Engineer: The target is a bacterial DUF4286 family protein: MSVKQFNGVKVFSATMAQEREALGDKVTTWLERHPDFEIHEIETKQSSDEAFHCITILVFYTDPLAE

The starting nanobody is: QVQLQESGGGLVQAGGSLRLSCTTSGLTSSVLNLSWFRQAPGEEREFVGAIYWSDGETDYADSVKGRFTISRDNAKNTFYLQMNSLKTEDTAVYYCAAKFLFIGGRIYVTRYWGQGTQVTVSS

Structure prediction before any mutation:
């Protein structure tokens, strides 16, 4: 049985408070709506300065039909 | 403990119909979708279709659209694959699966699989 490496990354970012509150739902919905994708890794990154707080979520996946 | 078990496989003539069942236990709110996959000898496992946990909408591979239908009976912890207008190329072992999103110290997705049920479509 072959092991496929990932061939895609989906990036979610939010810098505004309302966007951050919705970020988890966007990720969950995207994961739900791609039942054929193999999900390899999910990473969360945070950066902050005095003006902005940015959360980034990276989802690494294989689309079995991508060419 | 998450468990899935398929039933309903068998031999059917081309043009015929068959309904597969997947009985589930241990499913939680972490479930994203319930899916059917199939694998023919010498081929990789391929996606057939899914039902989304949140709203019950369905999605299908192009090769089965209009012929296969997925439904769910939450009272029986069972979801189904209704296969109509079967073709010889539909011959495969059919697997049900449940996709989970886990959140804790890490965020990850995993899939639990049934053991498979054989469907054979004769010409």
């Amino acid at each position: 049985m072959s092991v496929k490496q990932f061939n895609g990354v989906k990036v979610f970012s939010a810098t505004m408070a309302q966007e951050r509150e919705a970020l988890g739902d966007k990720v969950t919905t995207w994961l739900e709506r791609h039942p054929d994708f193999e999900i390899h890794e999910i990473e969360t990154k945070q950066s902050s300065d005095e003006a902005f707080h940015c959360i980034t979520i990276l989802v690494f996946y294989t689309d079995p039909l991508a060419e | 403990q998450v468990q899935l078990q398929e039933s309903g496989g068998g031999l059917v003539q081309a043009g015929g119909s068959l309904r597969l069942s997947c009985t589930t236990s241990g499913l939680t709110s972490s479930v994203l979708n319930l899916s059917w996959f199939r694998q023919a000898p010498g081929e990789e496992r391929e996606f057939v279709g899914a039902i989304y946990w949140s709203d019950g909408e369905t999605d299908y591979a192009d090769s089965v659209k209009g012929r296969f239908t997925i439904s769910r009976d939450n009272a029986k912890n069972t979801f189904y694959l209704q296969m109509n207008s079967l073709k010889t190329e539909d011959t495969a072992v059919y697997y049900c699966a449940a996709k989970f999103l886990f959140i804790g110290g890490r965020i990850y997705v995993t899939r639990y699989w049934g053991q498979g049920t054989q469907v054979t479509v004769s010409s």

Analyst: All structures and binding outcomes here are computed predictions, not laboratory measurements.

Engineer: Numbering each chain sequentially, the first candidate gives the binder p.Asn33Gly and p.Ile107Pro. Asn33 in CDR1 hydrogen-bonds to the backbone of target Glu32 and rests against target Pro35, while Ile107 in CDR3 meets target Ile42. What happens?

Analyst: Predicted affinity decreases sharply, so the starting design remains the template, the running best on which substitutions are made. No reliable binding pose emerges. Glycine removes a side chain and proline restricts the backbone, so either could be responsible.

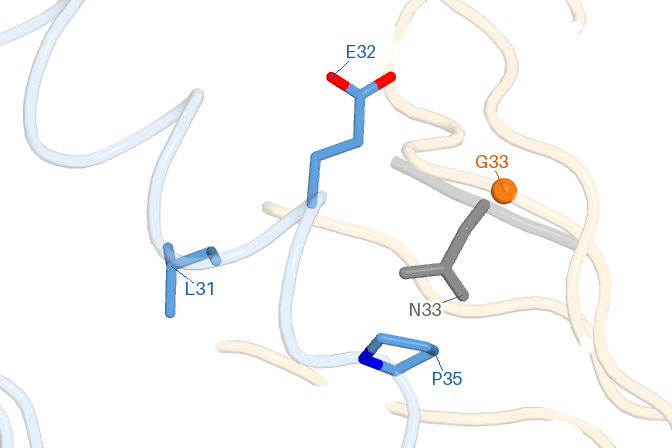
Binder p.Asn33Gly, with the old side chain gray, the new residue orange, and target Leu31, Glu32 and Pro35 blue. Throughout, dashed lines are the polar contacts of just the one model drawn; the text counts only contacts that most of the models share.

Engineer: What about p.Ala50Glu with p.Tyr52Phe in CDR2? Both original residues lie against target Pro35, and Tyr52 also reaches target Glu32 and Arg33.

Analyst: The calculation strongly disfavors the pair and cannot place the binder with confidence. Glutamate may force bulk and charge into a snug spot, though its effect can't be separated from the loss of the tyrosine hydroxyl.

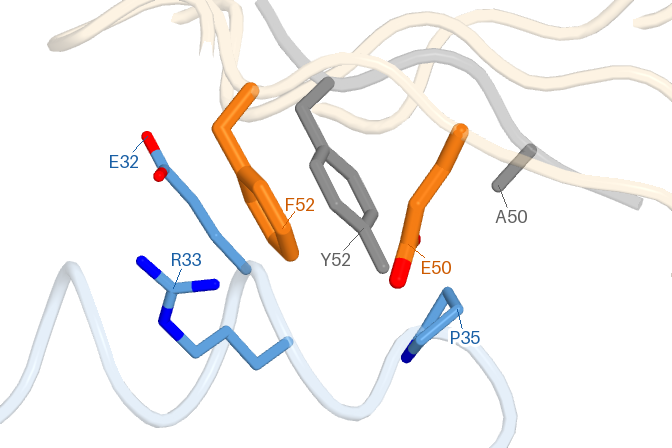
Binder p.Ala50Glu and p.Tyr52Phe beside target Glu32, Arg33 and Pro35.

Engineer: Next come p.Leu32Met and p.Ile107Ser. Leu32 in CDR1 nestles against target Leu31 and Glu32, and Ile107 covers target Ile42.

Analyst: This candidate comes out far behind in the prediction, with no dependable contacts to inspect. Small, polar serine is plausibly a poor partner for an isoleucine, and flexible methionine may fit the target's helix less neatly than leucine.

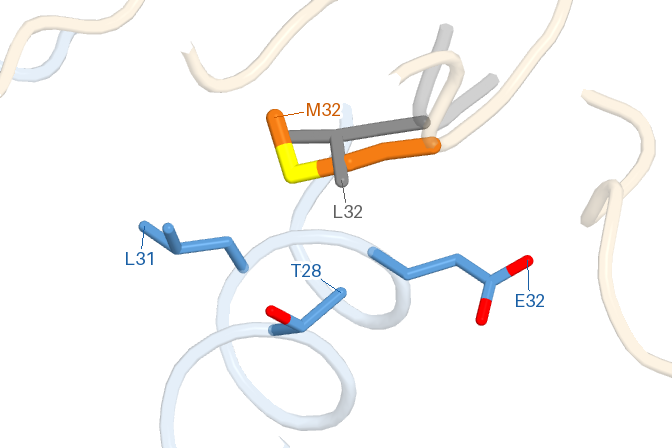
Binder p.Leu32Met with target Thr28, Leu31 and Glu32.

Engineer: And p.Thr110Ile alone? That CDR3 threonine has no consistent contact with the target.

Analyst: Predicted affinity is essentially unchanged, and the template stays. Isoleucine finds no lasting contact either, which probably explains the indifference.

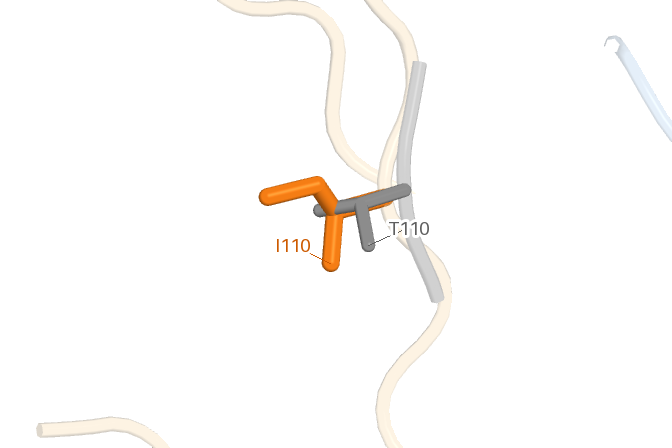
Binder p.Thr110Ile, with no target residue near enough to draw.

Engineer: How does p.Leu32Tyr fare with p.Lys99Leu? Leu32 touches target Leu31 and Glu32, and Lys99 in CDR3 hydrogen-bonds to the backbone of target His34 and Phe37.

Analyst: Together they are expected to reduce affinity greatly, and the binder's placement becomes uncertain. Tyrosine could crowd the helix, while leucine's side chain cannot make lysine's hydrogen bonds. Which matters more is unresolved.

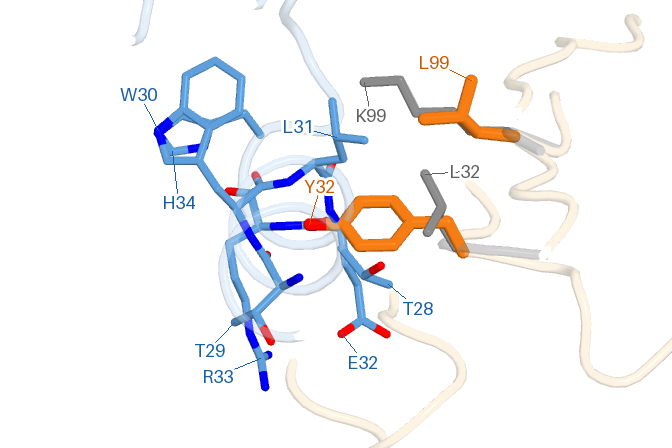
Binder p.Leu32Tyr and p.Lys99Leu, laid onto the earlier design's pose, with target Thr28 through His34.

Engineer: Suppose p.Leu32Trp accompanies p.Tyr52Phe. Leu32 sits on target Leu31 and Glu32, and Tyr52 on target Glu32, Arg33 and Pro35.

Analyst: That is predicted to diminish binding severely, leaving no trustworthy pose. Methionine, tyrosine and tryptophan at binder position 32 have now all appeared in heavy losses. This suggests a space suited to leucine, although each came with another substitution.

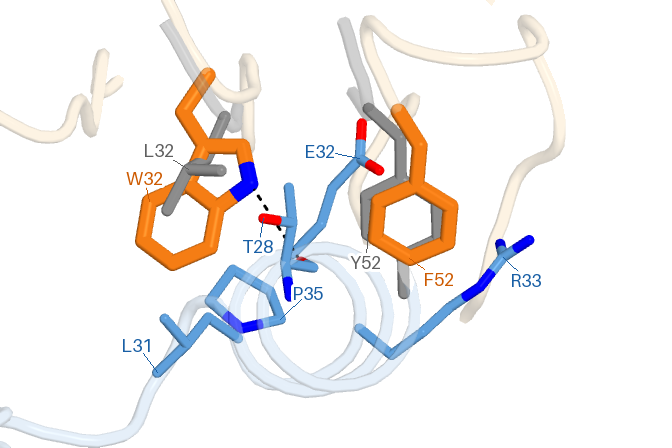
Binder p.Leu32Trp and p.Tyr52Phe near target Thr28, Leu31, Glu32, Arg33 and Pro35.

Engineer: What of p.Ser54Gln and p.Asp55Thr in CDR2? Ser54 hydrogen-bonds to target Glu32 through both backbone and side chain, and Asp55 forms a salt bridge with target Arg33.

Analyst: The candidate comes out behind in the prediction, though less drastically than the earlier losses. Its pose is unclear. Threonine lacks the charge that complements arginine, and glutamine may be too long to reproduce serine's bond.

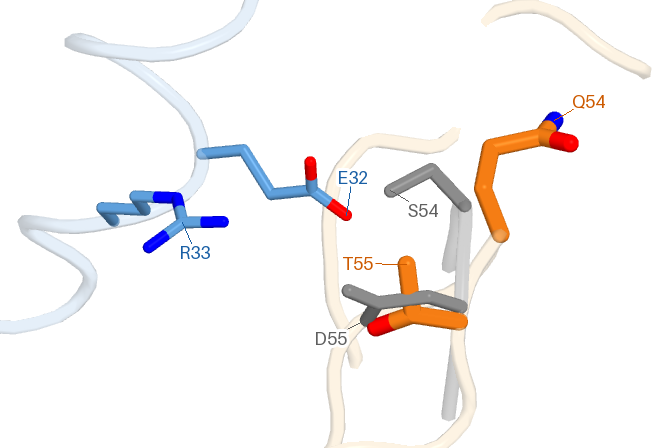
Binder p.Ser54Gln and p.Asp55Thr with target Glu32 and Arg33.

Engineer: Now take p.Tyr52Phe with p.Ile103Thr. Tyr52 lies across target Glu32, Arg33 and Pro35, while Ile103 in CDR3 has no stable target partner.

Analyst: Predicted affinity increases, and both substitutions enter the template. Phe52 keeps the same neighbors, Thr103 makes no regular contact, and binder Lys99 gains a hydrogen bond to the backbone of target Leu31. The hydroxyl looks dispensable, which shifts suspicion toward Glu50 and Trp32 in the earlier Phe52 candidates. CDR3 may settle differently, but neither substitution can be credited alone.

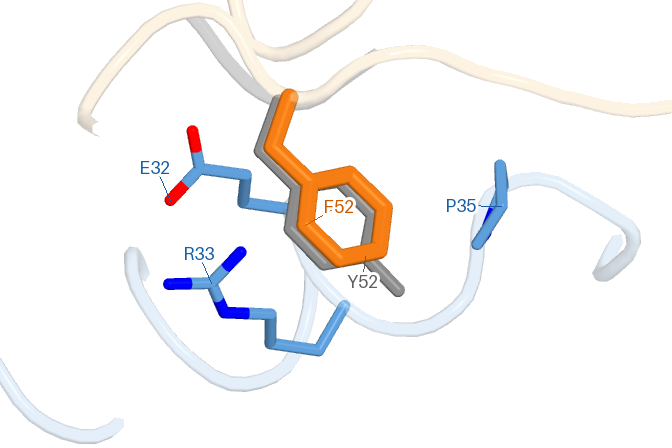
Binder p.Tyr52Phe with target Glu32, Arg33 and Pro35.

Engineer: On that template, what do p.Asn33Leu and p.Tyr108Ile do? Asn33 bonds to the backbone of target Glu32 beside Pro35, and Tyr108 in CDR3 only grazes target Ile42.

Analyst: They are heavily disfavored by the calculation, and no convincing complex forms. Leucine is close to asparagine in size but cannot supply its side-chain hydrogen bond. That is a plausible cause, though losing the ring at binder position 108 may also count.

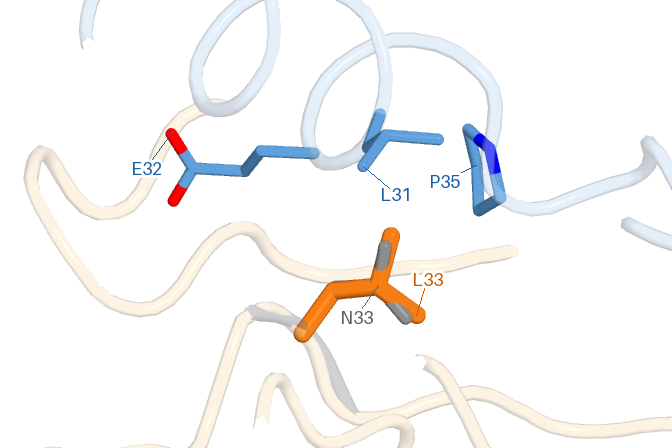
Binder p.Asn33Leu, laid onto the earlier design's pose, with target Leu31, Glu32 and Pro35.

Engineer: Consider p.Ser35Ala with p.Leu101Pro. Ser35 in CDR1 brushes target Pro35, and Leu101 in CDR3 leans on target Thr28 and Leu31.

Analyst: Predicted affinity decreases steeply, and the binding geometry is unresolved. Proline is the likelier culprit, since it shortens the reach toward the helix and could distort the loop, but alanine isn't cleared.

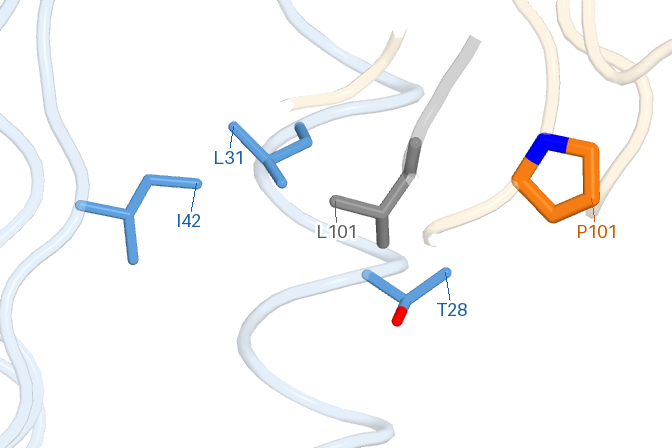
Binder p.Leu101Pro, laid onto the earlier design's pose, with target Thr28, Leu31 and Ile42.

Engineer: What about p.Tyr108Phe and p.Val109Ile? Tyr108 skims target Ile42, and its CDR3 neighbor Val109 fits against target Leu31 and Ile39.

Analyst: The pair comes out far behind in the prediction. Ile109 retains valine's partners, and Phe108 has no persistent contact. Such small contact changes don't explain so large a loss.

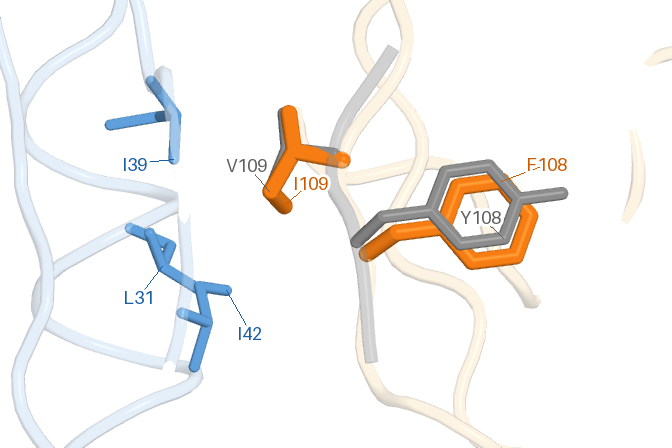
Binder p.Tyr108Phe and p.Val109Ile with target Leu31, Ile39 and Ile42.

Engineer: And p.Ser35Asn with p.Ile107Asn? Ser35 lightly touches target Pro35, while Ile107 rests on target Ile42.

Analyst: These are expected to reduce affinity substantially. Asn35 still only brushes the proline. Asn107 leaves target Ile42 for a faint contact with target His40, and binder Leu101 loses touch with target Leu31. A polar residue at 107 may loosen CDR3's hydrophobic seating, although Asn35 could contribute.

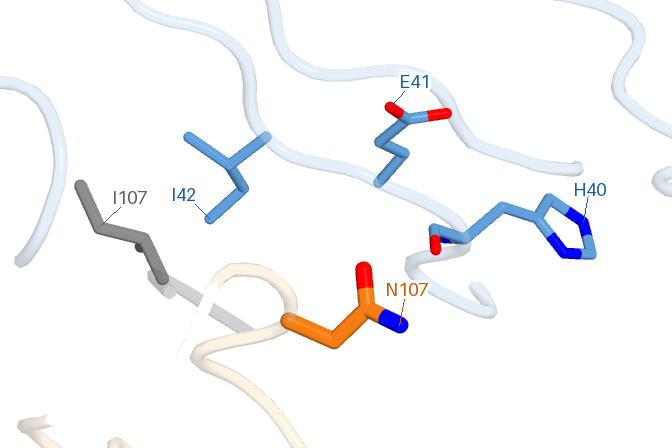
Binder p.Ile107Asn, with the old binder laid onto the new pose, near target His40, Glu41 and Ile42.

Engineer: How about p.Lys99Met alone? In the template, Lys99 hydrogen-bonds to the backbone of target Leu31 and His34.

Analyst: It is predicted to boost binding and joins the template. Met99 gives up those bonds for glancing contacts with target Leu31, His34, Phe37 and Ile39. In such largely nonpolar surroundings, stripping water from a charged lysine may cost more than its bonds repay. The earlier loss with Leu99 may therefore reflect its companion Tyr32, or leucine's branched shape.

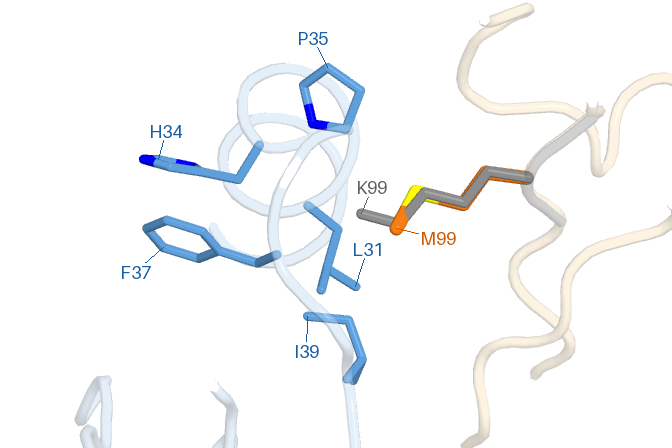
Binder p.Lys99Met among target Leu31, His34, Pro35, Phe37 and Ile39.

Engineer: Next are p.Phe100Ile and p.Ile107Leu in CDR3. Phe100 has no sustained target contact, and Ile107 meets target Ile42.

Analyst: The prediction is about level, so neither is kept. Leu107 still covers target Ile42, and Ile100 stays unengaged. Binder Met99 settles against target Ile39, while binder Leu101 loses target Thr28. Leucine apparently preserves a hydrophobic fit that proline, serine and asparagine may not.

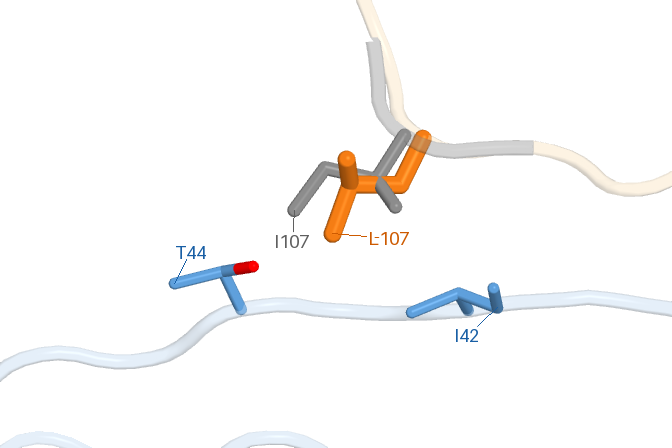
Binder p.Ile107Leu beside target Ile42 and Thr44.

Engineer: What does p.Asn33Tyr do by itself? Asn33 still bonds to the backbone of target Glu32 and touches target Pro35.

Analyst: The calculation disfavors it strongly and yields no credible pose. Here the loss belongs to one substitution. Alongside the glycine and leucine candidates, it suggests that this site needs a compact side chain able to bond to the backbone.

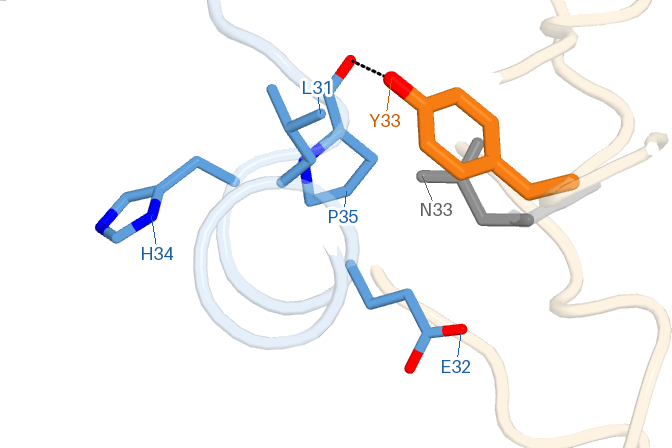
Binder p.Asn33Tyr with target Leu31, Glu32, His34 and Pro35.

Engineer: And p.Thr110Ile on the current template, where Thr110 still lacks a regular target partner?

Analyst: Predicted affinity again holds about steady, and threonine stays. Ile110 makes no consistent contact, so the position seems peripheral in both backgrounds.

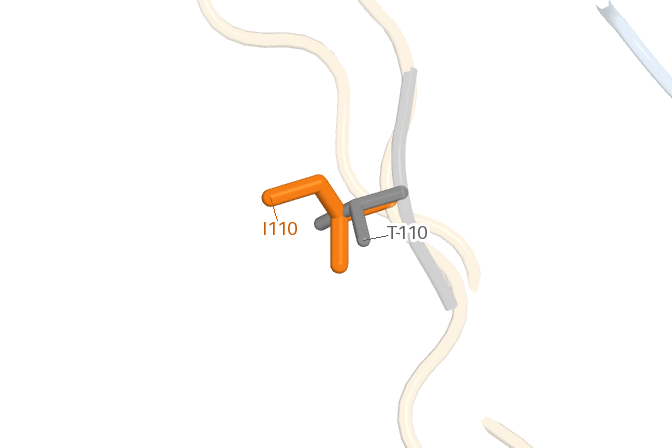
Binder p.Thr110Ile, with no target residue within drawing range.

Engineer: Which design is best overall?

Analyst: The one carrying p.Tyr52Phe, p.Lys99Met and p.Ile103Thr. It comes out far ahead of the start in the prediction, with moderate confidence in its modelled interface. Its sequence is: QVQLQESGGGLVQAGGSLRLSCTTSGLTSSVLNLSWFRQAPGEEREFVGAIFWSDGETDYADSVKGRFTISRDNAKNTFYLQMNSLKTEDTAVYYCAAMFLFTGGRIYVTRYWGQGTQVTVSS

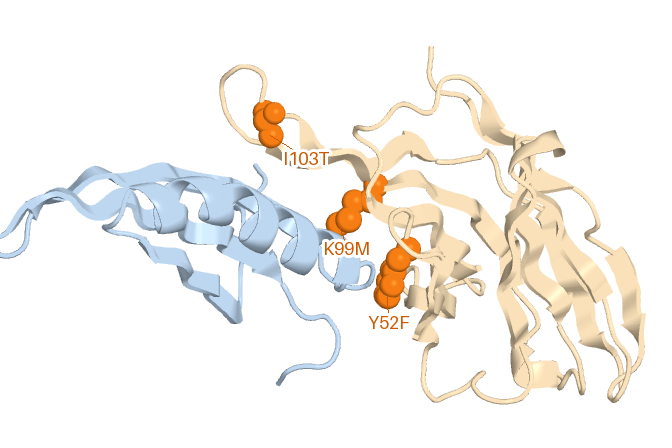
The whole final complex, with the target pale blue, the binder pale orange and side chains that differ from the start as orange spheres.

Engineer: So what does this target want from a binder?

Analyst: The predictions favor a close polar fit around the end of the target's helix and the following loop. Binder Asn33, Ser54 and the Trp53 backbone hydrogen-bond to target Glu32, binder Asp55 pairs with target Arg33, and binder Arg111 bonds to the backbone of target Pro35 and Phe37. Binder Phe47, Ala50 and Phe52 surround that proline with nonpolar surface.

They also favor aliphatic side chains on the neighboring hydrophobic patch: binder Leu32, Leu101 and Val109 around target Leu31, and isoleucine or leucine at binder position 107 against target Ile42. At binder position 99, neutral methionine is preferred to lysine despite the lost hydrogen bonds.

The clearest thing to avoid in the binder is tyrosine at 33. Paired substitutions argue more tentatively against glycine or leucine there, larger residues at 32, glutamate at 50, replacing Ser54 and Asp55, proline at 101 or 107, and polar residues at 107. The predictions also favor keeping Tyr108 and Val109, where even a conservative pair of substitutions is costly.